The target was [ribosomal protein bS18]-alanine N-acetyltransferase from Gammaproteobacteria.

Target sequence: MSAVLETPVPVFRPMTDADLDQIIQIENSAYTHPWTEMIFLDCLRVGYSCWIMEVDETIIAYGVMSVVAGECHLLNLCVKPDQQNSGYGSLLLEHLLILAREHKANIAFLEVRPSNHVALHLYQQAGFDEVGMRRNYYPAVIGREDAIILARHLA

Starting minibinder sequence: MTLEEYRKRFLGDEDPEEAFAELFERFKDDPELLSLIQLHRRIEIESEPPSSAGIALINAIEEAEK

Structure prediction before any mutation:
Amino acid sequence: MSAVLETPVPVFRPMTDADLDQIIQIENSAYTHPWTEMIFLDCLRVGYSCWIMEVDETIIAYGVMSVVAGECHLLNLCVKPDQQNSGYGSLLLEHLLILAREHKANIAFLEVRPSNHVALHLYQQAGFDEVGMRRNYYPAVIGREDAIILARHLA
Amino acid sequence: MTLEEYRKRFLGDEDPEEAFAELFERFKDDPELLSLIQLHRRIEIESEPPSSAGIALINAIEEAEK
Repeated sequence: MSAVLETPVPVFRPMTDADLDQIIQIENSAYTHPWTEMIFLDCLRVGYSCWIMEVDETIIAYGVMSVVAGECHLLNLCVKPDQQNSGYGSLLLEHLLILAREHKANIAFLEVRPSNHVALHLYQQAGFDEVGMRRNYYPAVIGREDAIILARHLA
Repeated sequence: MTLEEYRKRFLGDEDPEEAFAELFERFKDDPELLSLIQLHRRIEIESEPPSSAGIALINAIEEAEK
């Protein structure tokens, strides 16, 4: 291309414990029952794939996944609330699925609340299909909410 | 109880706290597996972010026992 448009692009990098203060601020703003700092530390310690997406040196999103026995399990995918609906979730998801294929996963799984319409739309647009449901999986203000199990082949 | 029976309890309508209690007792002498089991209990029972953590835990235990 003889003319190149200079646009900011996301930078993906491994998460470290130095990131956790910022991640916890985002996590607490995004979820009613957020992961704790201890959960993120333990994910790093056990060697799960934990990744940061930065734009202009600011953490915009992060994700955590496990890849074992040919399966990717997406455990957390979060975009700063004021940056949602900008396509960042899809970009981070694509990055993670590329990494999962590199680690020999042929299928990806996740669970999501039926009430999380934004996340459901994102995963459906990314080619995930509903394959099951877990009753009363998530905590809620009153009782618990079901989880929809979504899957995508990563051939 | 086999790991396949634990898997059904985590993925079915059964009480996940009972399943985790049995995993804690079964692996009480393996601190690394206990730490992993505790991590997944916190993810599955105490938080709302999406996860298939129970399946990931069972896969990790099965791999470690080979």

All structures and binding changes described here were computed predictions, not laboratory measurements.

## Design 1

The binder received Glu44Asp in helix 3, and Glu48Trp, Pro50Met and Ser52Asn in the following loop. The starting design, the first incumbent, could not be placed reliably on the target, so the old residues had no assignable partners. With these mutations, predicted binding weakened. The variant's placement was also uncertain, leaving the loss unexplained.

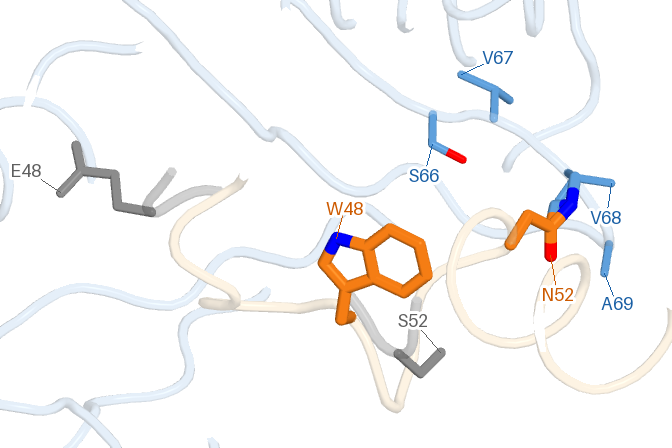
Ser52Asn and Glu48Trp near target Ser66, Val68 and Ala69, with the old binder laid onto the new pose, old side chains gray, new ones orange and target residues blue. Dashes in these pictures mark polar contacts in a single prediction; the text goes by what most predictions agree on, which may be fewer bonds.

## Design 2

Ser52Ile replaced a small binder hydroxyl, still without known partners, with a branched hydrocarbon. Once this variant was considered, binding was expected to stay about level with the incumbent. No dependable pose emerged, and the starting design remained.

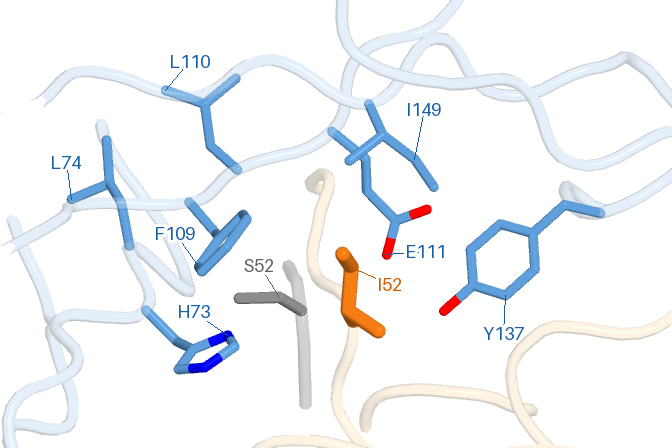
Ser52Ile near target His73, Phe109, Leu110 and Glu111.

## Design 3

Pro49Lys exchanged a rigid loop residue, also without known partners, for a long, positively charged one. The predicted verdict was improved binding. The binder now had a credible pose, in which Lys49 formed a salt bridge with target Glu27 and lay against Tyr31, Trp35 and Asn76. Lysine probably suited this site because its hydrocarbon stem could rest on aromatic rings while its tip reached the acid. This design became the incumbent.

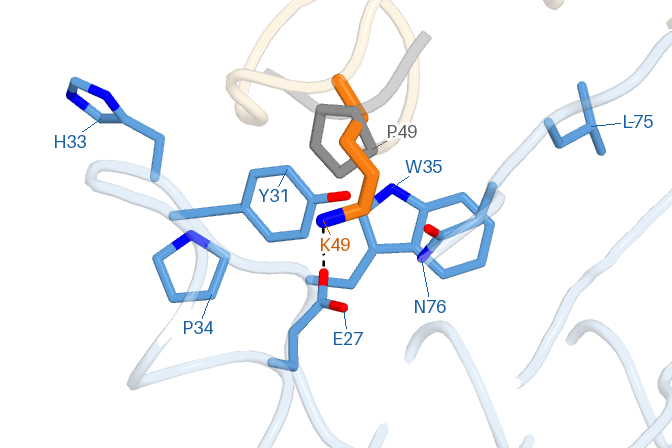
Pro49Lys among target Glu27, Tyr31, Trp35 and Asn76.

## Design 4

Glu63Asp shortened a side chain in binder helix 4 that had rested against target Val68. The variant's predicted grip loosened, and its pose became uncertain. Aspartate offers less hydrocarbon to a valine and favors helices less than glutamate does, either of which may have mattered.

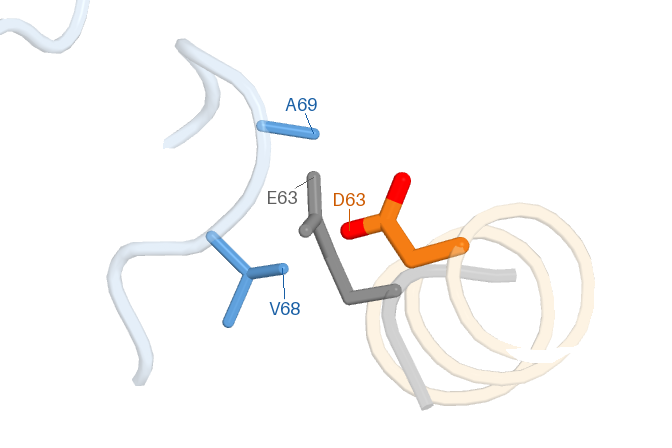
Glu63Asp beside target Val68 and Ala69.

## Design 5

Ser52Asp and Asn59Asp were combined with Glu63Asp. Binder Ser52 had hydrogen-bonded to target His73, Asn59 had hydrogen-bonded to Glu71 while touching Val68 and Ala69, and Glu63 had met Val68. With this trio, predicted binding weakened and no reliable pose remained. Asp59 might have repelled target Glu71, but Glu63Asp had already been unfavorable alone.

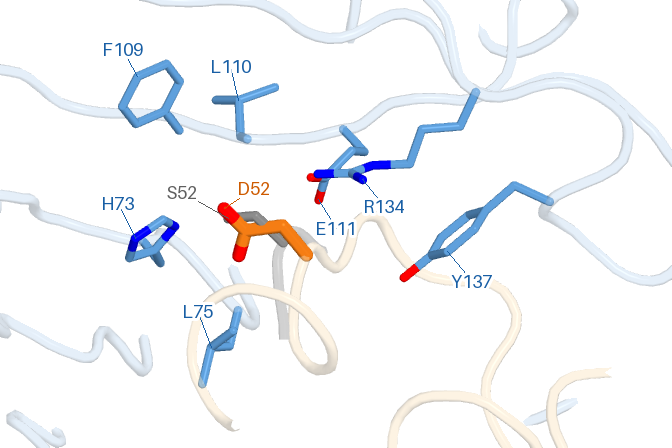
Ser52Asp near target His73, Leu110 and Glu111.

## Design 6

Ala60Lys lengthened a helix 4 residue that had only grazed target Val68. Binding of this variant was expected to stay roughly level with the incumbent. Lys60 reached target Tyr48 and hydrogen-bonded to the backbone of Val46, perhaps only offsetting the cost of immobilizing a flexible side chain. It was not retained.

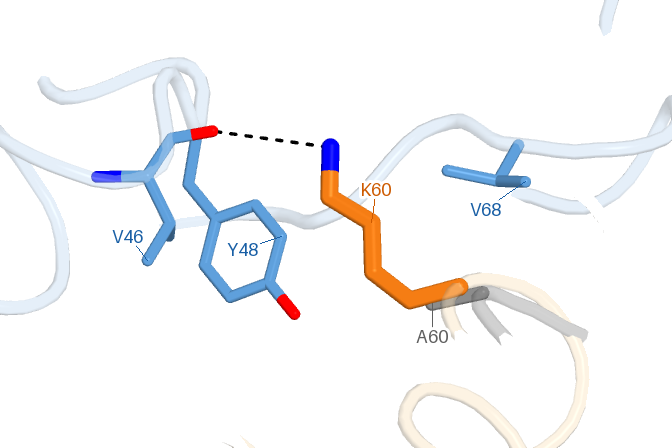
Ala60Lys near target Val46, Tyr48 and Val68.

## Design 7

Leu11Tyr and Gly12Pro in helix 1 accompanied Ile55Met in helix 4. Binder Leu11 had brushed target Met133, Arg134 and Ile149, Gly12 had brushed Arg134, and Ile55 had leaned on His73. The predicted verdict was reduced binding, without a trustworthy pose. Proline could have distorted the end of helix 1, although no mutation was tested separately.

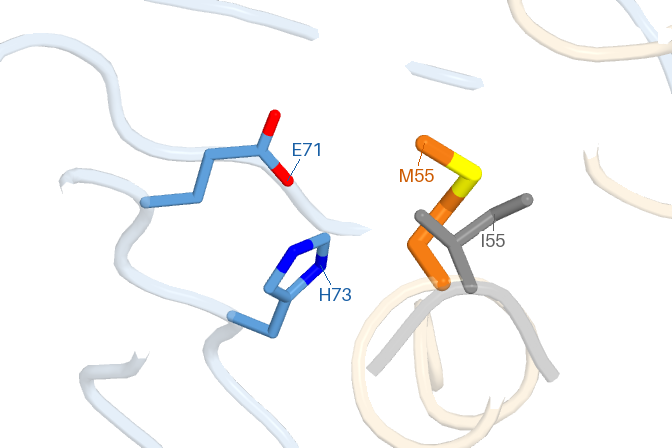
Ile55Met beside target Glu71 and His73.

## Design 8

Leu11Phe, Lys49Pro and Asn59Ser came next. They altered the binder's light contact near target Ile149, its salt bridge to Glu27 and its hydrogen bond to Glu71, respectively. The modelled grip loosened, and the binder lost its defined placement. Restoring proline undid the mutation that had established the pose, making it the likeliest cause.

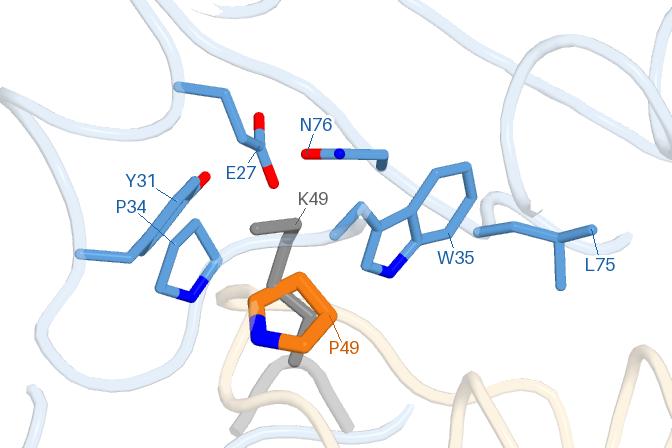
Lys49Pro among target Glu27, Tyr31, Trp35 and Asn76.

## Design 9

This design combined Glu46Ala, Glu48Met and Lys49Glu. Binder Glu46 had skimmed target His33, Glu48 had lain along Tyr31, Thr32 and His33 with hydrogen bonds to the backbone there, and Lys49 had paired with Glu27. With these mutations, predicted binding weakened and the pose became unreliable. Placing an acid opposite target Glu27 plausibly turned attraction into repulsion, though the other mutations may have contributed.

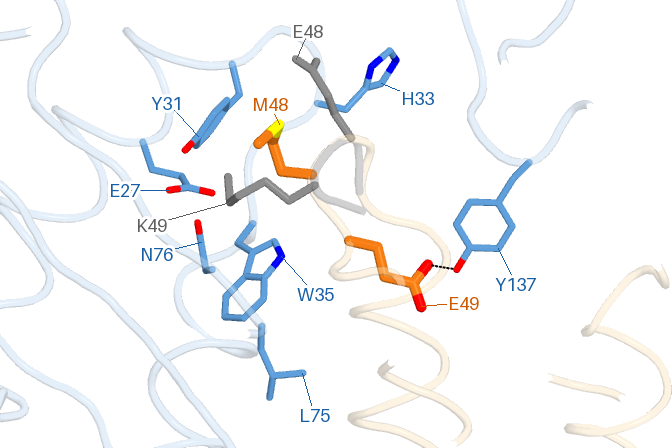
Lys49Glu and Glu48Met near target Glu27, Tyr31, His33 and Trp35.

## Design 10

Leu39Phe, Ser47Pro and Asn59Gly were introduced together. Binder Leu39, in helix 3, had nestled against target Ile39, Asp42, Cys43 and Val46, while Ser47 and Asn59 had hydrogen-bonded to Trp35 and Glu71, respectively. Binding was expected to decrease relative to the incumbent, and no pose was dependable. Crowding by phenylalanine, loss of the serine hydroxyl and helix loosening by glycine were all possible reasons.

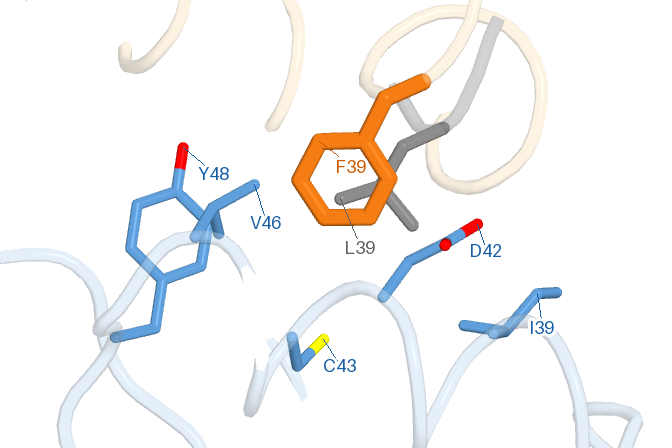
Leu39Phe facing target Ile39, Asp42, Cys43 and Val46.

## Design 11

Leu11Ile and Leu39Ile accompanied Lys49Glu. The binder's leucines had lain loosely near target Ile149 and against the helix bearing Val46, respectively, while Lys49 had engaged Glu27. The predicted verdict was reduced binding, with uncertain placement. The leucine swaps changed shape but not polarity, so suspicion fell mainly on the charge reversal shared with design 9.

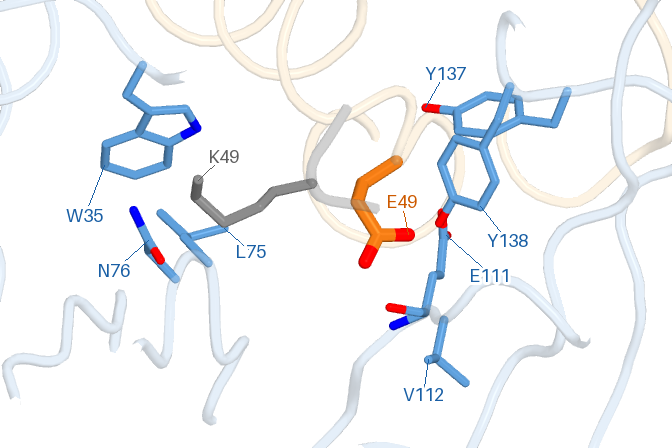
Lys49Glu near target Trp35, Leu75 and Asn76, with the variant laid onto the earlier design's pose.

## Design 12

Glu48Ile changed only the binder residue that had followed target Tyr31, Thr32 and His33 and hydrogen-bonded to that loop's backbone. The predicted grip loosened sharply, and the pose was no longer credible. Isoleucine's side chain cannot accept hydrogen bonds, and its branching may have hindered backbone pairing. Tryptophan and methionine here had also appeared in losing designs, consistent with a preference for a polar residue.

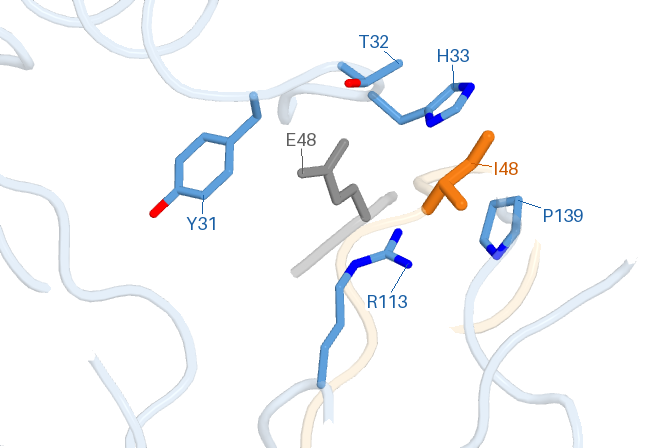
Glu48Ile alongside target Tyr31, Thr32, His33 and Arg113.

## Design 13

Pro50Ala, Asn59Tyr and Glu63Gln were tried together. Binder Pro50 had sat against target Glu111 and Val112, Asn59 against Val68, Ala69 and Glu71, and Glu63 against Val68. With these mutations, predicted binding weakened and the placement became doubtful. Losing proline may have relaxed the loop, but its effect could not be separated from the helix 4 changes.

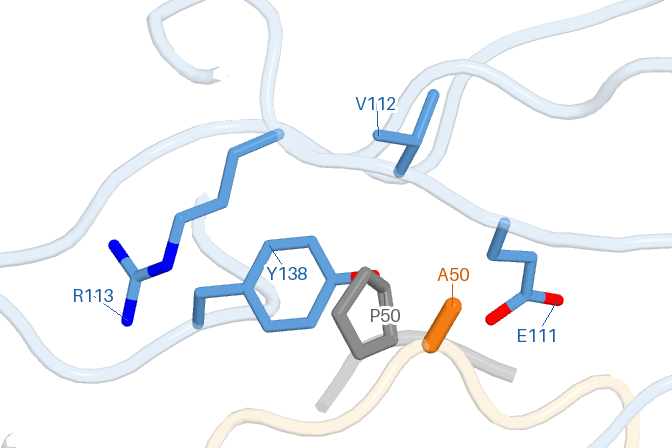
Pro50Ala near target Glu111, Val112, Arg113 and Tyr138.

## Design 14

Ser51Thr added a methyl group to a binder loop residue in faint contact with target Leu74, Leu75, Glu111, Tyr137 and Tyr138. Binding was expected to stay about level with the incumbent. Thr51 likewise touched its neighbors only lightly, suggesting that the methyl found nothing useful to fill. Serine was kept.

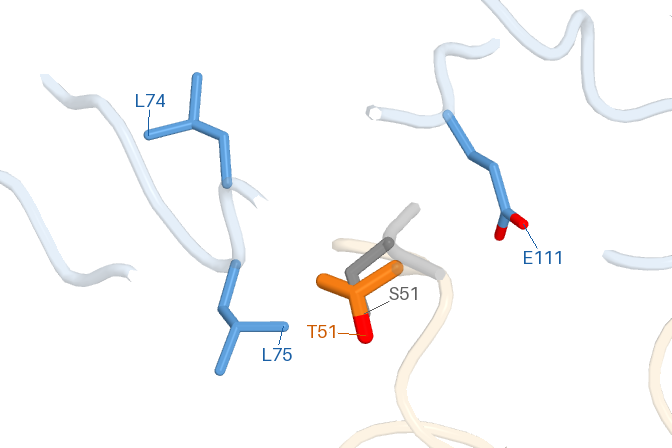
Ser51Thr near target Leu74, Leu75 and Glu111.

## Design 15

Ser52Thr made the same substitution one position along, where the binder's serine had touched and hydrogen-bonded to target His73. The predicted verdict was greatly improved binding. Thr52 retained a hydrogen bond to His73 and gained contact with target Leu110 and Glu111. Nearby, binder Lys49 acquired a hydrogen bond to target Asn76, and Pro50 met Arg113.

Threonine probably filled space against the target's strands while preserving the hydroxyl. Isoleucine, branched but lacking that hydroxyl, had not helped, although it was tried before Lys49 was present. This design became the incumbent.

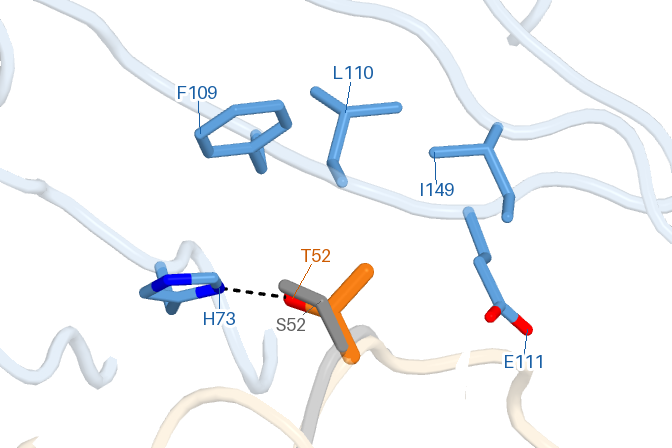
Ser52Thr among target His73, Leu110 and Glu111.

## Design 16

Ser47Thr, Glu48Asp and Ala60Asn followed. In the incumbent, Ser47 had grazed target His33 and Trp35, Glu48 had touched His33 and hydrogen-bonded through its backbone to Arg113, and Ala60 had grazed Tyr48 and Val68. The predicted grip tightened.

Thr47 settled against target Pro34 and Trp35. Asp48 kept the Arg113 bond and hydrogen-bonded to the backbone of Thr32 and His33 and to the histidine side chain, while Asn60 bonded to Tyr48 and Ser66. The shorter acid seemed well matched to the target loop, but no single mutation could claim the gain. All were carried forward.

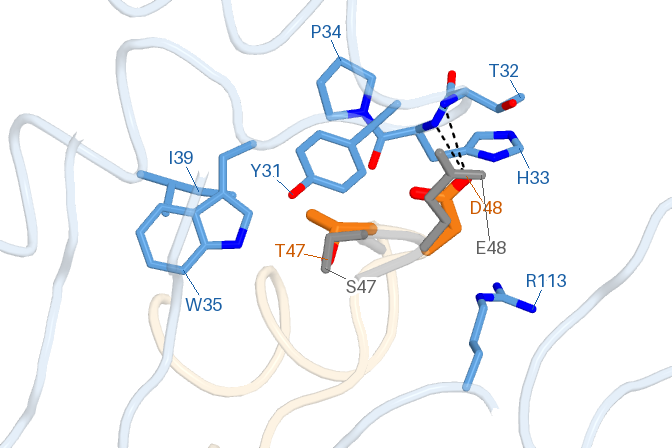
Glu48Asp and Ser47Thr beside target Thr32, His33, Pro34 and Trp35.

## Design 17

Asp13Gly, His40Asn and Arg42Ala each made a binder side chain smaller. Asp13, in a loop, had hydrogen-bonded to the backbone of target Arg135. In helix 3, His40 had touched and hydrogen-bonded to target Tyr48, and Arg42 had lain against Ile39. With these mutations, predicted binding improved.

Gly13 only brushed target Arg134 and Tyr137, Asn40 kept the Tyr48 bond, and Ala42 still met Ile39. Binder Leu36 and Leu39 gained contact with target Val46 and Tyr48, respectively, though Thr52 and Asn60 lost some contacts. Trimming may have let helix 3 seat better, but the mixed changes gave no clear explanation. This became the incumbent.

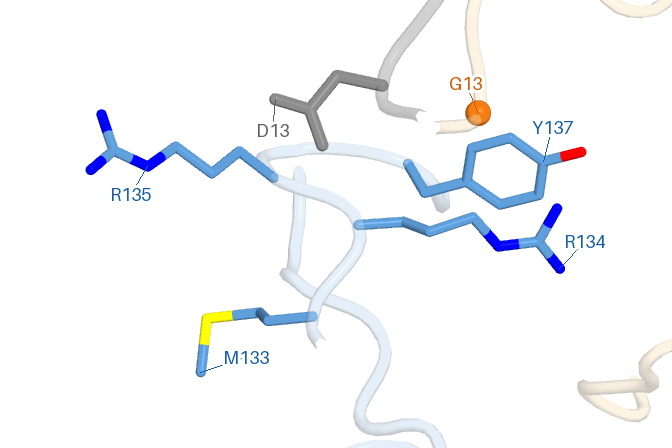
Asp13Gly near target Arg134, Arg135 and Tyr137.

## Design 18

Leu11Phe, Glu18Gln, Ile55Met and Asn59Ala were combined. Binder Leu11 had skimmed target Arg134 and Ile149, Glu18 had no steady partner, Ile55 had rested on His73, and Asn59 had touched Ala69 and hydrogen-bonded to Glu71. Binding was expected to increase relative to the incumbent.

Phe11 covered target Val131, Gly132 and Ile149, with its backbone hydrogen-bonded to Arg134, and Met55 reached Phe109 as well as His73. Gln18 remained unengaged, and Ala59 gave up the Glu71 bond. Broader nonpolar contact with the target's strands probably helped. Phe11 and Met55 had each appeared in losing combinations, a reminder that a group's outcome need not apply to every member. All four mutations were kept.

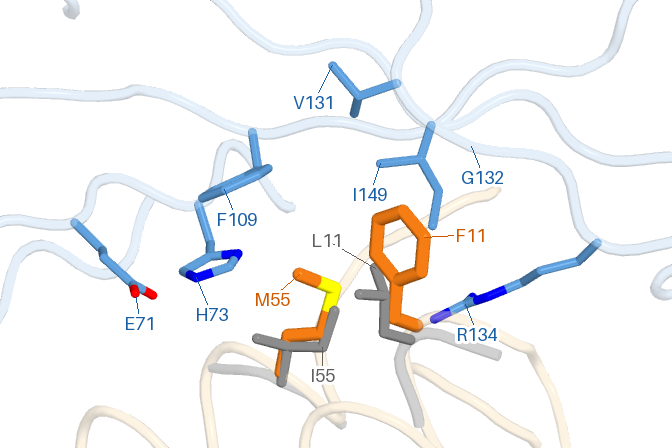
Leu11Phe and Ile55Met near target His73, Phe109, Val131 and Ile149.

## Design 19

Phe11Lys, Ile43Val and Pro50Ile were applied together. Binder Phe11 had covered the patch around target Val131, Ile43 had contacted Trp35 and Ile39, and Pro50 had fitted against Glu111, Val112, Arg113 and Tyr138. The predicted verdict was greatly reduced binding. Lys11 made only glancing contacts and Val43 lost target Ile39, while Ile50 kept proline's partners. Diminished nonpolar contact was a likely cause, possibly compounded by a less rigid loop.

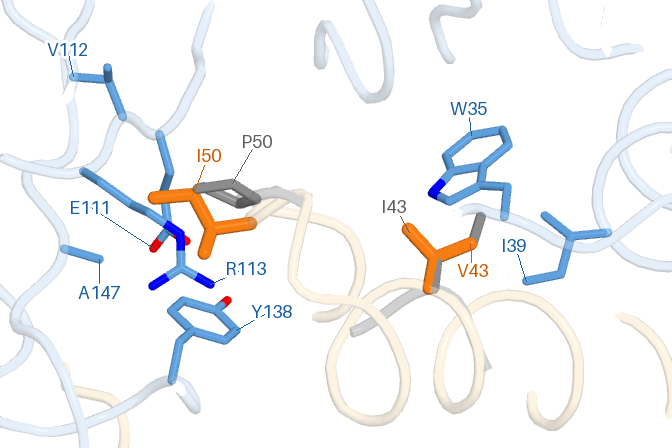
Pro50Ile and Ile43Val near target Trp35, Ile39, Val112 and Tyr138.

## What the predictions favored

Design 18 was the best overall, with a confidently modelled interface and far better predicted binding than the start.

Final sequence: MTLEEYRKRFFGGEDPEQAFAELFERFKDDPELLSLIQLNRAIEIETDKPSTAGMALIANIEEAEK

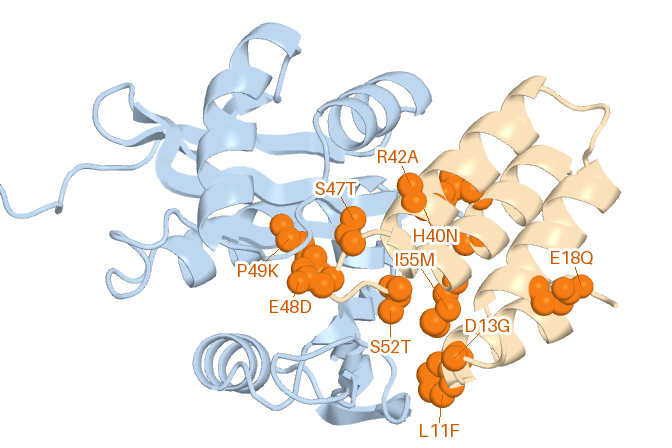
The whole final complex, with the target pale blue, the binder pale orange and side chains differing from the start as orange spheres.

The predictions placed the binder's loop at positions 47 to 52 at the heart of the interface. The clearest preferences, each shown by a single mutation, were lysine at 49, reaching target Glu27 past Tyr31 and Trp35, and threonine at 52, hydrogen-bonding to His73. The best design also had a short acid at 48 against target Thr32 and His33, and proline at 50 against Val112 and Tyr138.

Around that loop, with less direct evidence, the predictions favored nonpolar side chains: Phe11 over target Val131 and Ile149, Leu36 and Leu39 against Val46 and Tyr48, Ile43 against Trp35 and Ile39, and Met55 against Phe109. Binder Arg7 and Glu44 formed salt bridges with target Glu71 and Arg134, respectively, while Asn40 and Asn60 hydrogen-bonded to Tyr48 and Ser66.

The predictions argued against proline or an acid at binder position 49, isoleucine at 48 and aspartate at 63, and more tentatively against lysine at 11 or a smaller side chain at 43.